# Side-chain swaps in a minibinder against a staphylococcal ABC transporter ATP-binding protein

Target, possibly one domain of the protein: MINYRSYSDEQQIFMLNIGGLDIYSIRKKVVKVIEKLIKPFSSQHHRYTFIDVDEVTVLIIQAETQFIPTLIRRLCKKGLAIYEVKLVEEQDALFDQFSAHMNKSKAYVL

Starting binder, 79 residues: HLSERERNRRFLEAALALIERLEKAPPSELLRMIDAFIAEFPVQSPAHQEVLYNIALQGDNTKKLRALRGRVERMLRAQ

The predicted pose of the binder on its target:
């Protein structure tokens, strides 16, 4: 769930279940969309990765809440199916998996 | 305990090895190979992010992979 009342630049962690992320051409499209959206802010702290959960590949992305609707709109314009978007809370196993990956990186991740 | 120079060298050597394998890999293996690399070699700098980005976008293009290999080789020699 996206936090409608976010009043800060606080970054949160979101999971997007996009159809076909196990297919290279689709993964490539998603990466291109994300990189185009973050490119104007080249020193920003938008971080993301792909994680396999129960035979489904999902996108995990750290960003401000306002970034997510823009990302969704752009993905839909590319014809990608988005089945779920959720906030990844601290008790979620995905939170630990993403945090462990990000703690190994200094400032930048893909 | 590795120094920053040593971590950089390890990343670039691993990236070079991945690029060489991607040039010969069947299309069905590309994502698995790239995802395994990302899981093992966290990005440590903007230069690493640029290399990884190009690997992810060019993994199915042999000509672009050869060019990327040359760039990574030059980065290794320069450090």
């Amino acid at each position: 769930m996206i936090n409608y009342r976010s009043y800060s630049d606080e970054q949160q962690i979101f999971m997007l279940n996009i159809g076909g992320l196990d297919i290279y051409s689709i993964r490539k499209k998603v990466v291109k969309v994300i990189e185009k959206l973050i490119k104007p802010f080249s020193s920003q702290h938008h971080r993301y990765t792909f994680i396999d959960v129960d035979e489904v590949t999902v996108l995990i992305i750290q960003a401000e809440t306002q970034f997510i609707p823009t990302l969704i709109r752009r993905l839909c314009k590319k014809g990608l199916a988005i089945y779920e978007v959720k906030l990844v809370e601290e008790q979620d196993a995905l939170f630990d998996q993403f945090s462990a990956h990000m703690n190994k990186s200094k400032a930048y991740v893909l | 305990h590795l120094s920053e120079r040593e971590r950089n060298r390890r990343f670039l050597e691993a990236a070079l090895a991945l690029i060489e394998r991607l040039e010969k890999a069947p299309p069905s293996e590309l994502l698995r190979m790239i995802d395994a690399f990302i899981a093992e070699f966290p990005v440590q700098s903007p230069a690493h992010q640029e290399v990884l980005y190009n690997i992810a976008l060019q993994g199915d293009n042999t000509k672009k992979l050869r060019a990327l290999r040359g760039r990574v080789e030059r980065m290794l020699r320069a450090q």

The site centers on a target helix bearing Tyr24, Arg27, Lys28, Val31, Lys32 and Glu35. It extends to a target strand (Tyr48 to Phe50) and the target's last helix (including His101, Ser105 and Tyr108). The binder meets it with helices 2 and 3 and adjoining loops.

Every structure and binding effect described here is computed, not measured. Each mutant is built on and compared with the reference, the best design so far. Residues belong to the binder unless assigned to the target.

## D60K

What happens when loop residue Asp60 reverses its charge?

Prediction: D60K is expected to reduce affinity sharply. Asp60 rests against target Tyr24 and forms a salt bridge with target Lys28. The mutant cannot be placed reliably, plausibly because lysine turns that attraction into repulsion.

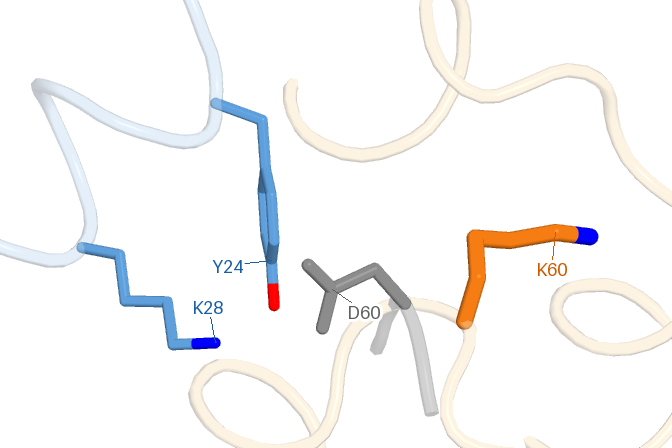
D60K overlaid on the reference pose, with the old side chain gray, the new one orange, and target Tyr24 and Lys28 blue. Each close-up shows one of several predicted models, with close polar atoms joined by dashes; some don't hold up in repeat predictions, and the text doesn't count them.

## P46F/G59W

How do aromatic rings at both ends of helix 3 fare?

Prediction: P46F/G59W is a much poorer predicted binder. Pro46 normally touches target Tyr108, while the Gly59 backbone hydrogen-bonds to target Tyr24. Either ring might crowd its surroundings, but no dependable pose emerges to show this.

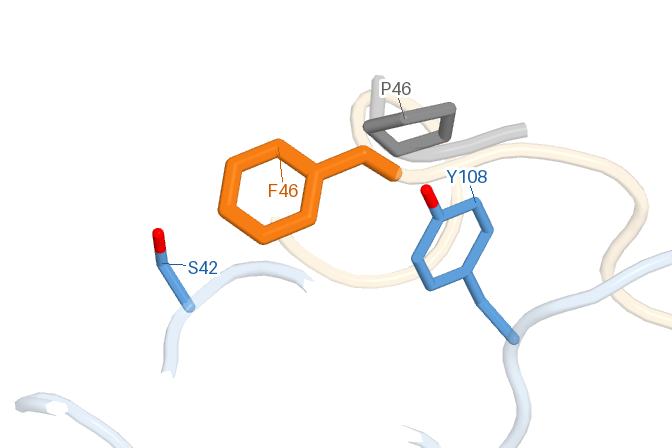
P46F overlaid on the reference pose, near target Ser42 and Tyr108.

## P42W/G59W

What about tryptophans at loop position 42 and position 59?

Prediction: P42W/G59W is expected to hurt badly. Pro42 lies against target Lys104 and Ser105 in the reference, and the mutant's placement is uncertain. The recurring G59W is a suspect, though it is never tested alone.

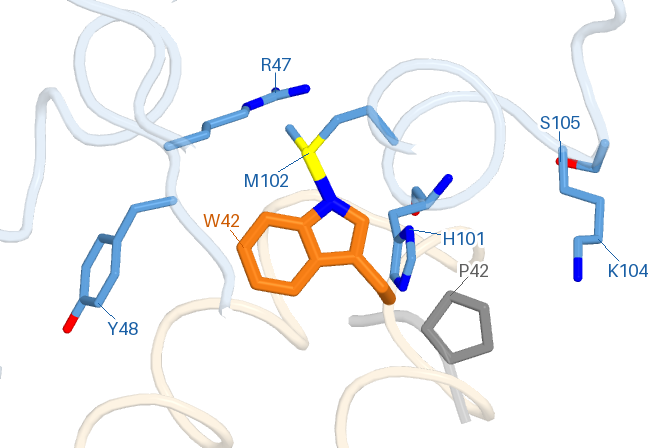
P42W with target Tyr48, His101, Lys104 and Ser105.

## A56Q

What does a longer, polar side chain do at position 56 of helix 3?

Prediction: A56Q is expected to enhance affinity and becomes the reference. Gln56 keeps alanine's backbone hydrogen bond to target Tyr24 and also reaches target Val31. The binder shifts, so that Gln49 hydrogen-bonds to target Glu35 while Leu57 loses its backbone bond to target Lys28. The added length probably fills space that alanine leaves empty.

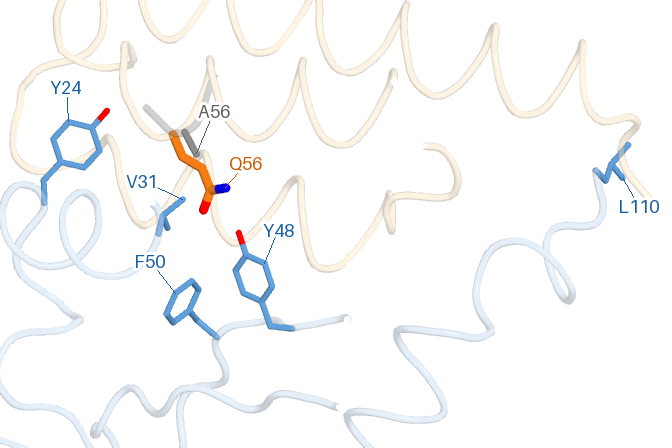
A56Q with target Tyr24, Val31, Tyr48 and Phe50.

## Q56F

How does phenylalanine compare at the same position?

Prediction: Q56F leaves predicted affinity about the same, so Gln56 stays. The ring spreads over target Tyr24, Arg27, Lys28 and Val31. The shifted pose restores Leu57's backbone bond but costs its contact with target Val31, along with Gln49's bond to target Glu35. Gains and losses seem to cancel.

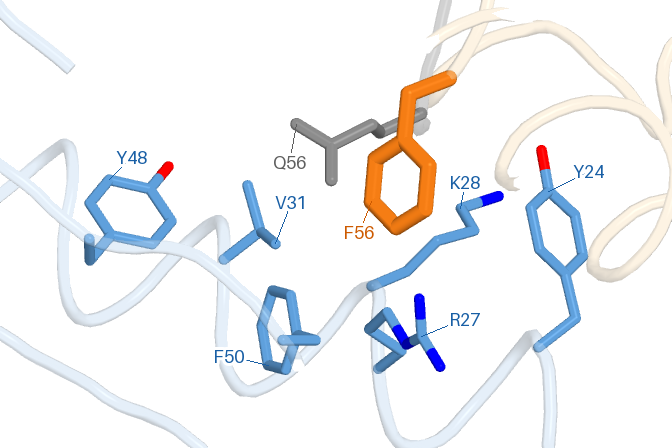
Q56F with target Tyr24, Arg27, Lys28 and Val31.

## L57F

What if neighboring Leu57 takes the ring instead?

Prediction: L57F is predicted to be very harmful. Leu57 fits against target Val31 and Lys32, whereas the mutant finds no convincing pose. Both side chains are hydrophobic, so size or shape is the likely problem.

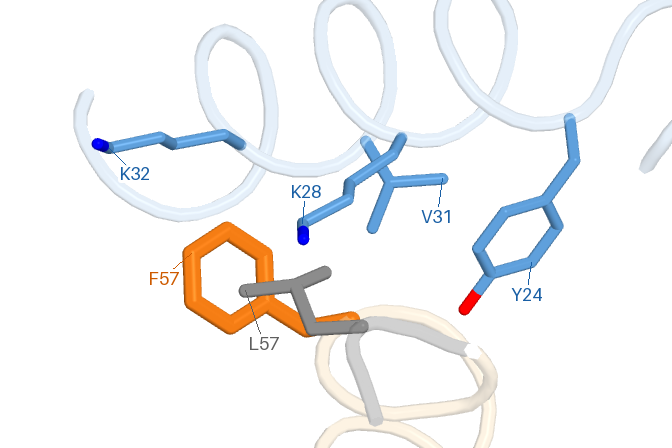
L57F with target Tyr24, Lys28, Val31 and Lys32.

## R10M/D35E

What follows from methionine in helix 1 and a longer acid in helix 2?

Prediction: With R10M/D35E, predicted affinity is far lower. Position 10 has no lasting target contact either way, and Glu35 preserves aspartate's salt bridge to target Arg27. Leu31 leaves target Ile23 and Leu57 leaves target Val31, but other contacts form. These changes do not readily explain so large a drop.

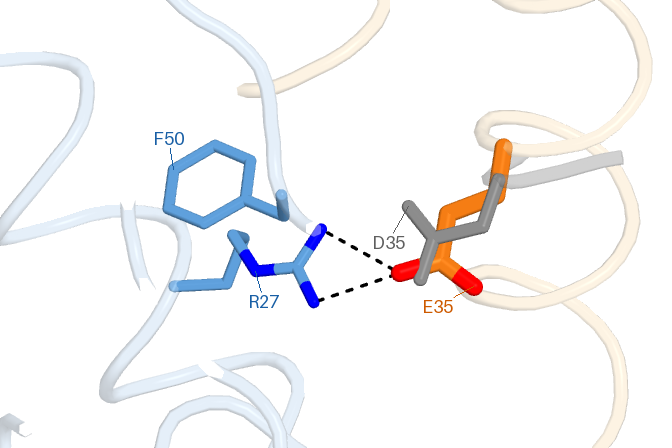
D35E with target Arg27 and Phe50.

## D35E/Q58W

How does the same acid fare alongside a tryptophan in helix 3?

Prediction: D35E/Q58W is expected to reduce affinity greatly. Gln58 only grazes target Tyr24, and the mutant has no trustworthy pose. The shared D35E suggests that length matters opposite target Arg27, although its partner swaps could be responsible.

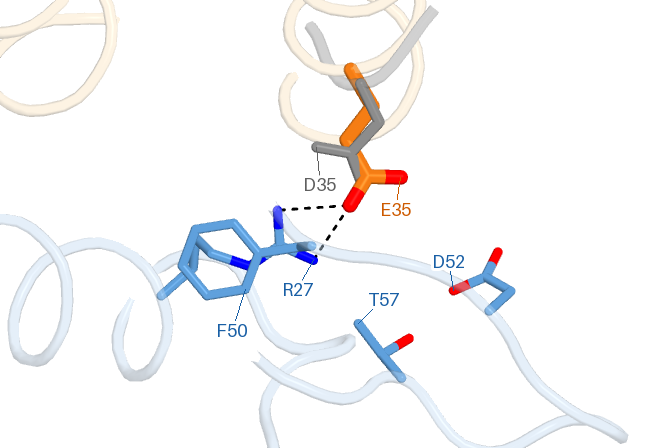
D35E with target Arg27, Phe50, Asp52 and Thr57.

## E40P/Q44D

What do proline in helix 2 and aspartate in the following loop do?

Prediction: E40P/Q44D is a far poorer predicted binder. Glu40 has no stable target partner, Gln44 touches target Ser105, and the mutant's pose is unresolved. Proline may disrupt the helix, or the new charge may suit the loop poorly.

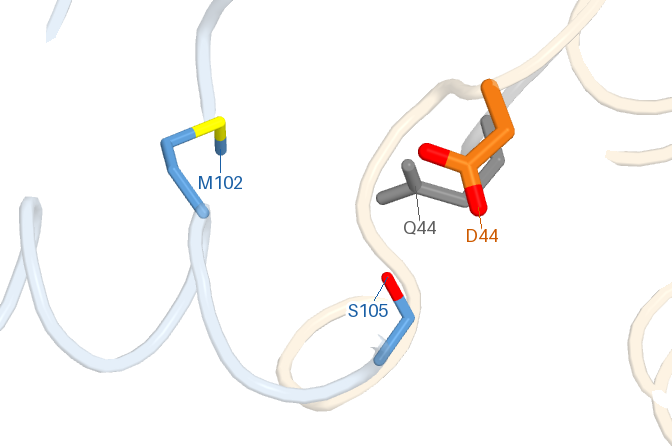
Q44D overlaid on the reference pose, near target Met102 and Ser105.

## L30R/I38R

What if arginines replace two hydrophobic residues in helix 2?

Prediction: L30R/I38R is expected to help, and both swaps enter the reference. Ile38 only brushes target Thr49 and His101, whereas Arg38 lies along target Tyr48 and Thr49 and hydrogen-bonds to that tyrosine's backbone. Arg30 gives up most of leucine's contact with target Tyr24, which gains a backbone bond from Ile55 as the pose shifts. Reaching the strand may explain the gain, but neither swap is isolated.

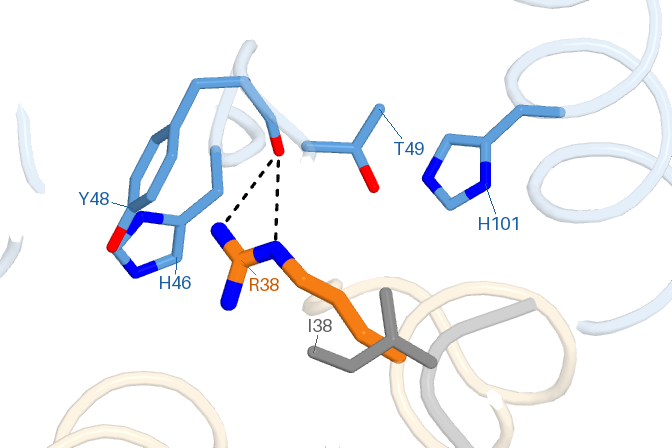
I38R with target His46, Tyr48, Thr49 and His101.

## D35N

What happens when position 35 keeps its size but loses its charge?

Prediction: D35N is predicted to be harmful. The salt bridge to target Arg27 gives way to hydrogen bonds with target Arg27 and Asp52 and contact with target Phe50. Among other rearrangements, Gln56 leaves target Val31. The neutral contacts apparently cannot replace the charge pair.

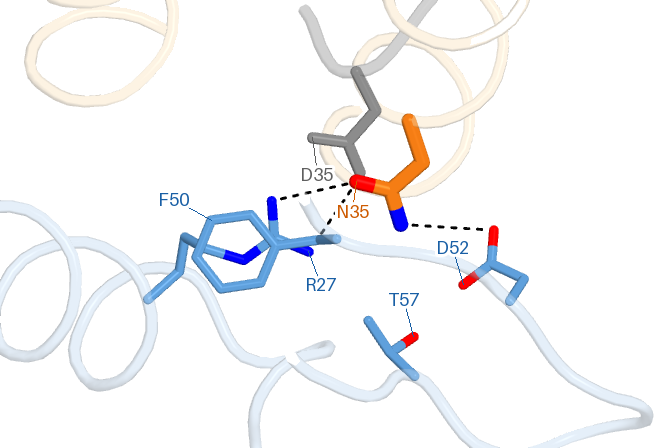
D35N with target Arg27, Phe50, Asp52 and Thr57.

## Q49N/Q56M

How does helix 3 respond to a shorter amide and a methionine?

Prediction: Q49N/Q56M is predicted to be harmless but no better, so the reference stands. Asn49 still hydrogen-bonds to target Glu35, and Met56 covers target Tyr24, Arg27, Lys28 and Val31. That broader packing may be offset by lost backbone bonds, between Arg38 and target Tyr48 and between Ile55 and target Tyr24.

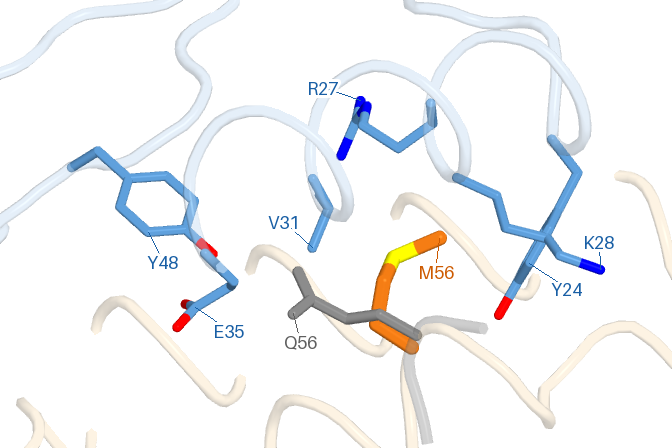
Q56M with target Tyr24, Arg27, Lys28 and Val31.

## Y53S/L57R

What if the contact face of helix 3 becomes more polar?

Prediction: Y53S/L57R is expected to hurt severely. Ser53 keeps tyrosine's contact with target Glu35 but misses target Val31. Where Leu57 rests on target Lys32, Arg57 merely skims target Lys28, Val31 and Lys32. Lost packing and repulsion from the lysines could both contribute.

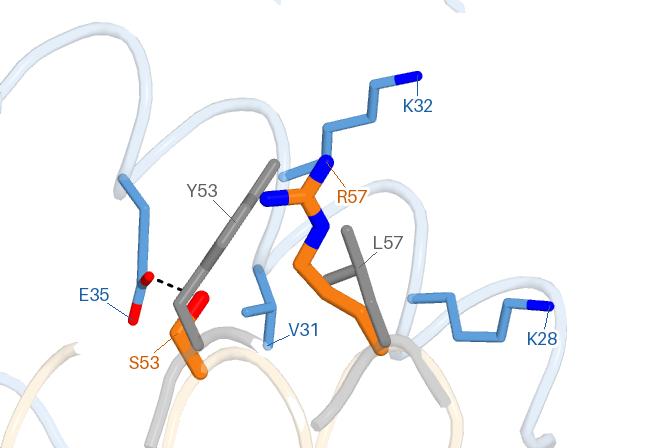
Y53S/L57R with target Lys28, Val31, Lys32 and Glu35.

## L52Q

What does glutamine do in place of Leu52 in helix 3?

Prediction: With L52Q, predicted affinity is higher, making this the reference. Leu52 has no consistent target contact in the preceding design, whereas Gln52 hydrogen-bonds to target Glu35. Asp35 also meets target Phe50, and Gln56 bonds to target Tyr48. An amide probably suits the nearby acid because, unlike leucine, it can donate a hydrogen bond.

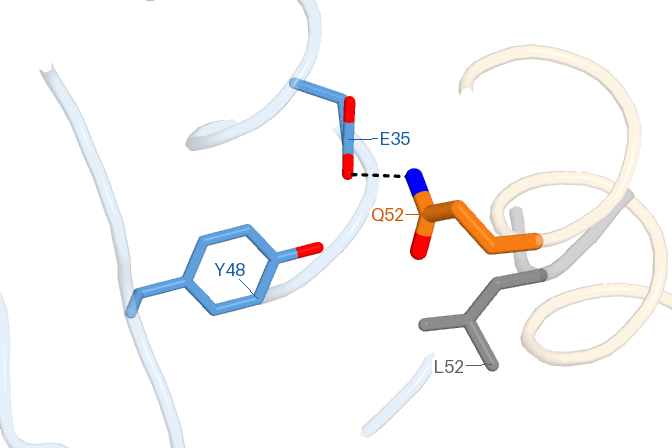
L52Q with target Glu35 and Tyr48.

## Y53F/D60E

What comes of removing a hydroxyl at 53 and lengthening the acid at 60?

Prediction: Y53F/D60E is predicted to be strongly harmful. Phe53 retains the contacts with target Val31 and Glu35. Glu60 still touches target Tyr24 but lacks the salt bridge to target Lys28, and helix 2 sheds contacts too. The missing bridge is a plausible cause, though Y53F cannot be cleared.

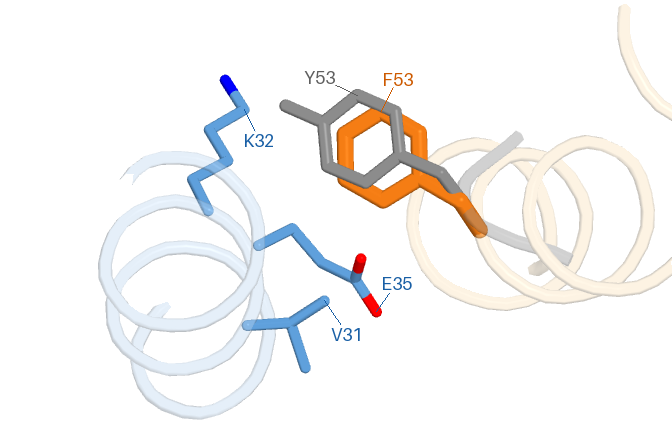
Y53F with target Val31, Lys32 and Glu35.

## R10M/D60Y

How does tyrosine at 60 fare with methionine at 10?

Prediction: R10M/D60Y has much lower predicted affinity. Arg10 only grazes target Tyr108 in the reference, and the mutant cannot be positioned with confidence. Tyrosine's inability to replace the salt bridge to target Lys28 may be responsible, but R10M could contribute.

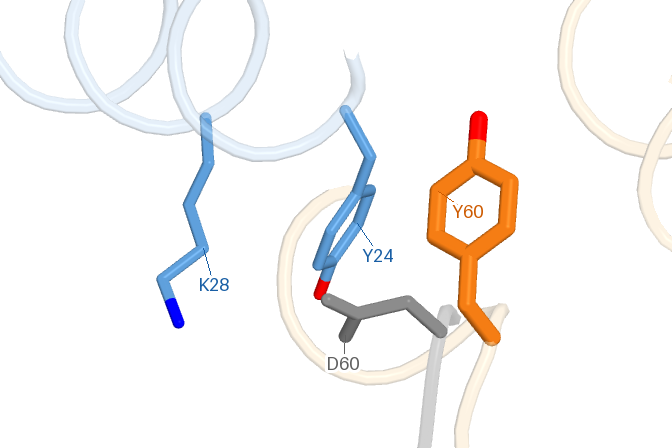
D60Y with target Tyr24 and Lys28.

## Q56L/D60G

What about leucine at 56 and no side chain at 60?

Prediction: Q56L/D60G is expected to reduce affinity steeply. Leu56 contacts target Tyr24, Arg27 and Val31 but loses glutamine's bond to target Tyr48. Gly60 makes a backbone bond to target Tyr24, with no salt bridge. The pose shifts, and Gln52 releases target Glu35. These polar losses likely outweigh the added packing.

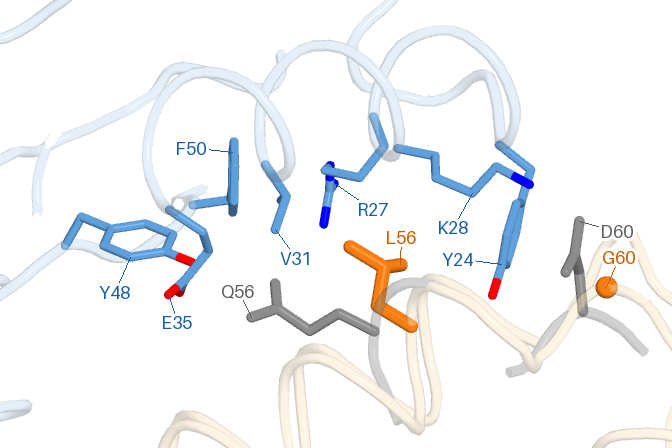
Q56L/D60G with target Tyr24, Arg27, Lys28, Val31 and Tyr48.

## L2M

What does methionine do in the binder's N-terminal loop?

Prediction: L2M is expected neither to help nor to hurt, and the reference keeps Leu2. Leucine lightly brushes target Tyr108, Val109 and Leu110, and methionine makes no persistent contact, so little seems to be at stake.

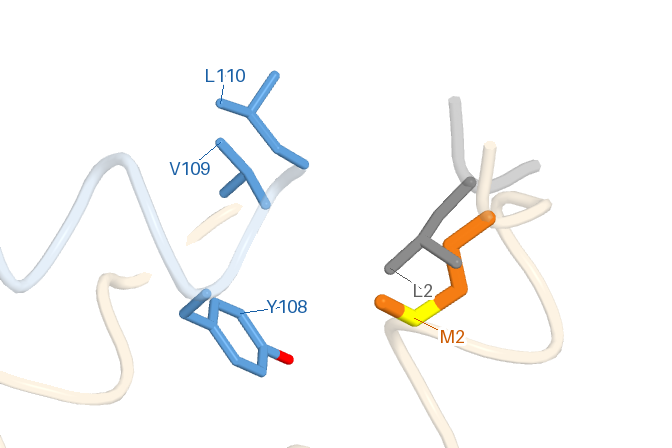
L2M with target Tyr108, Val109 and Leu110.

## L30R/I38R/L52Q/A56Q

The best design overall carries these four swaps and is a far better predicted binder than the start.

Its sequence: HLSERERNRRFLEAALALIERLEKAPPSERLRMIDAFRAEFPVQSPAHQEVQYNIQLQGDNTKKLRALRGRVERMLRAQ

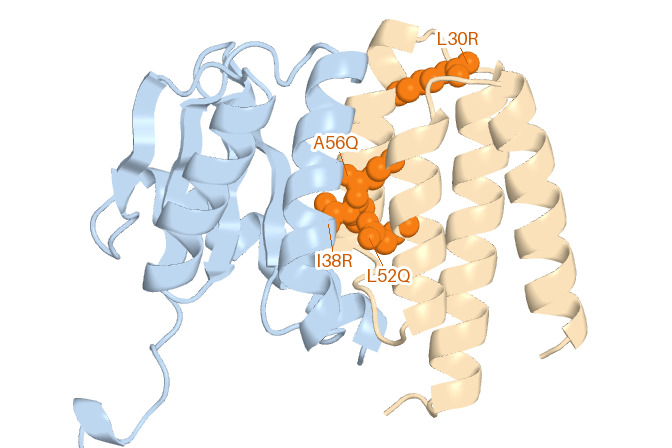
The whole complex, with the target pale blue, the binder pale orange and the side chains of L30R/I38R/L52Q/A56Q as orange spheres.

## What this target wants

The predictions favor short acids opposite the target's basic residues: Asp35 for target Arg27 and Asp60 for target Lys28. Every mutant altering either has lower predicted affinity, including those with glutamate, though only D35N and D60K are tested alone.

They also favor hydrophobic packing along that target helix, with Leu31 at target Tyr24, and Tyr53 and Leu57 around target Val31. Position 56 appears to want enough length to reach that valine, with glutamine, phenylalanine and (alongside Q49N) methionine faring similarly. Amides at 49 and 52 suit target Glu35, and Arg38, introduced together with Arg30, extends the interface to target Tyr48.

The predictions argue against removing either acid's charge or putting phenylalanine at 57. Less certainly, because the evidence comes from paired swaps, they discourage tryptophan at 59, serine at 53, arginine at 57 and proline at 40.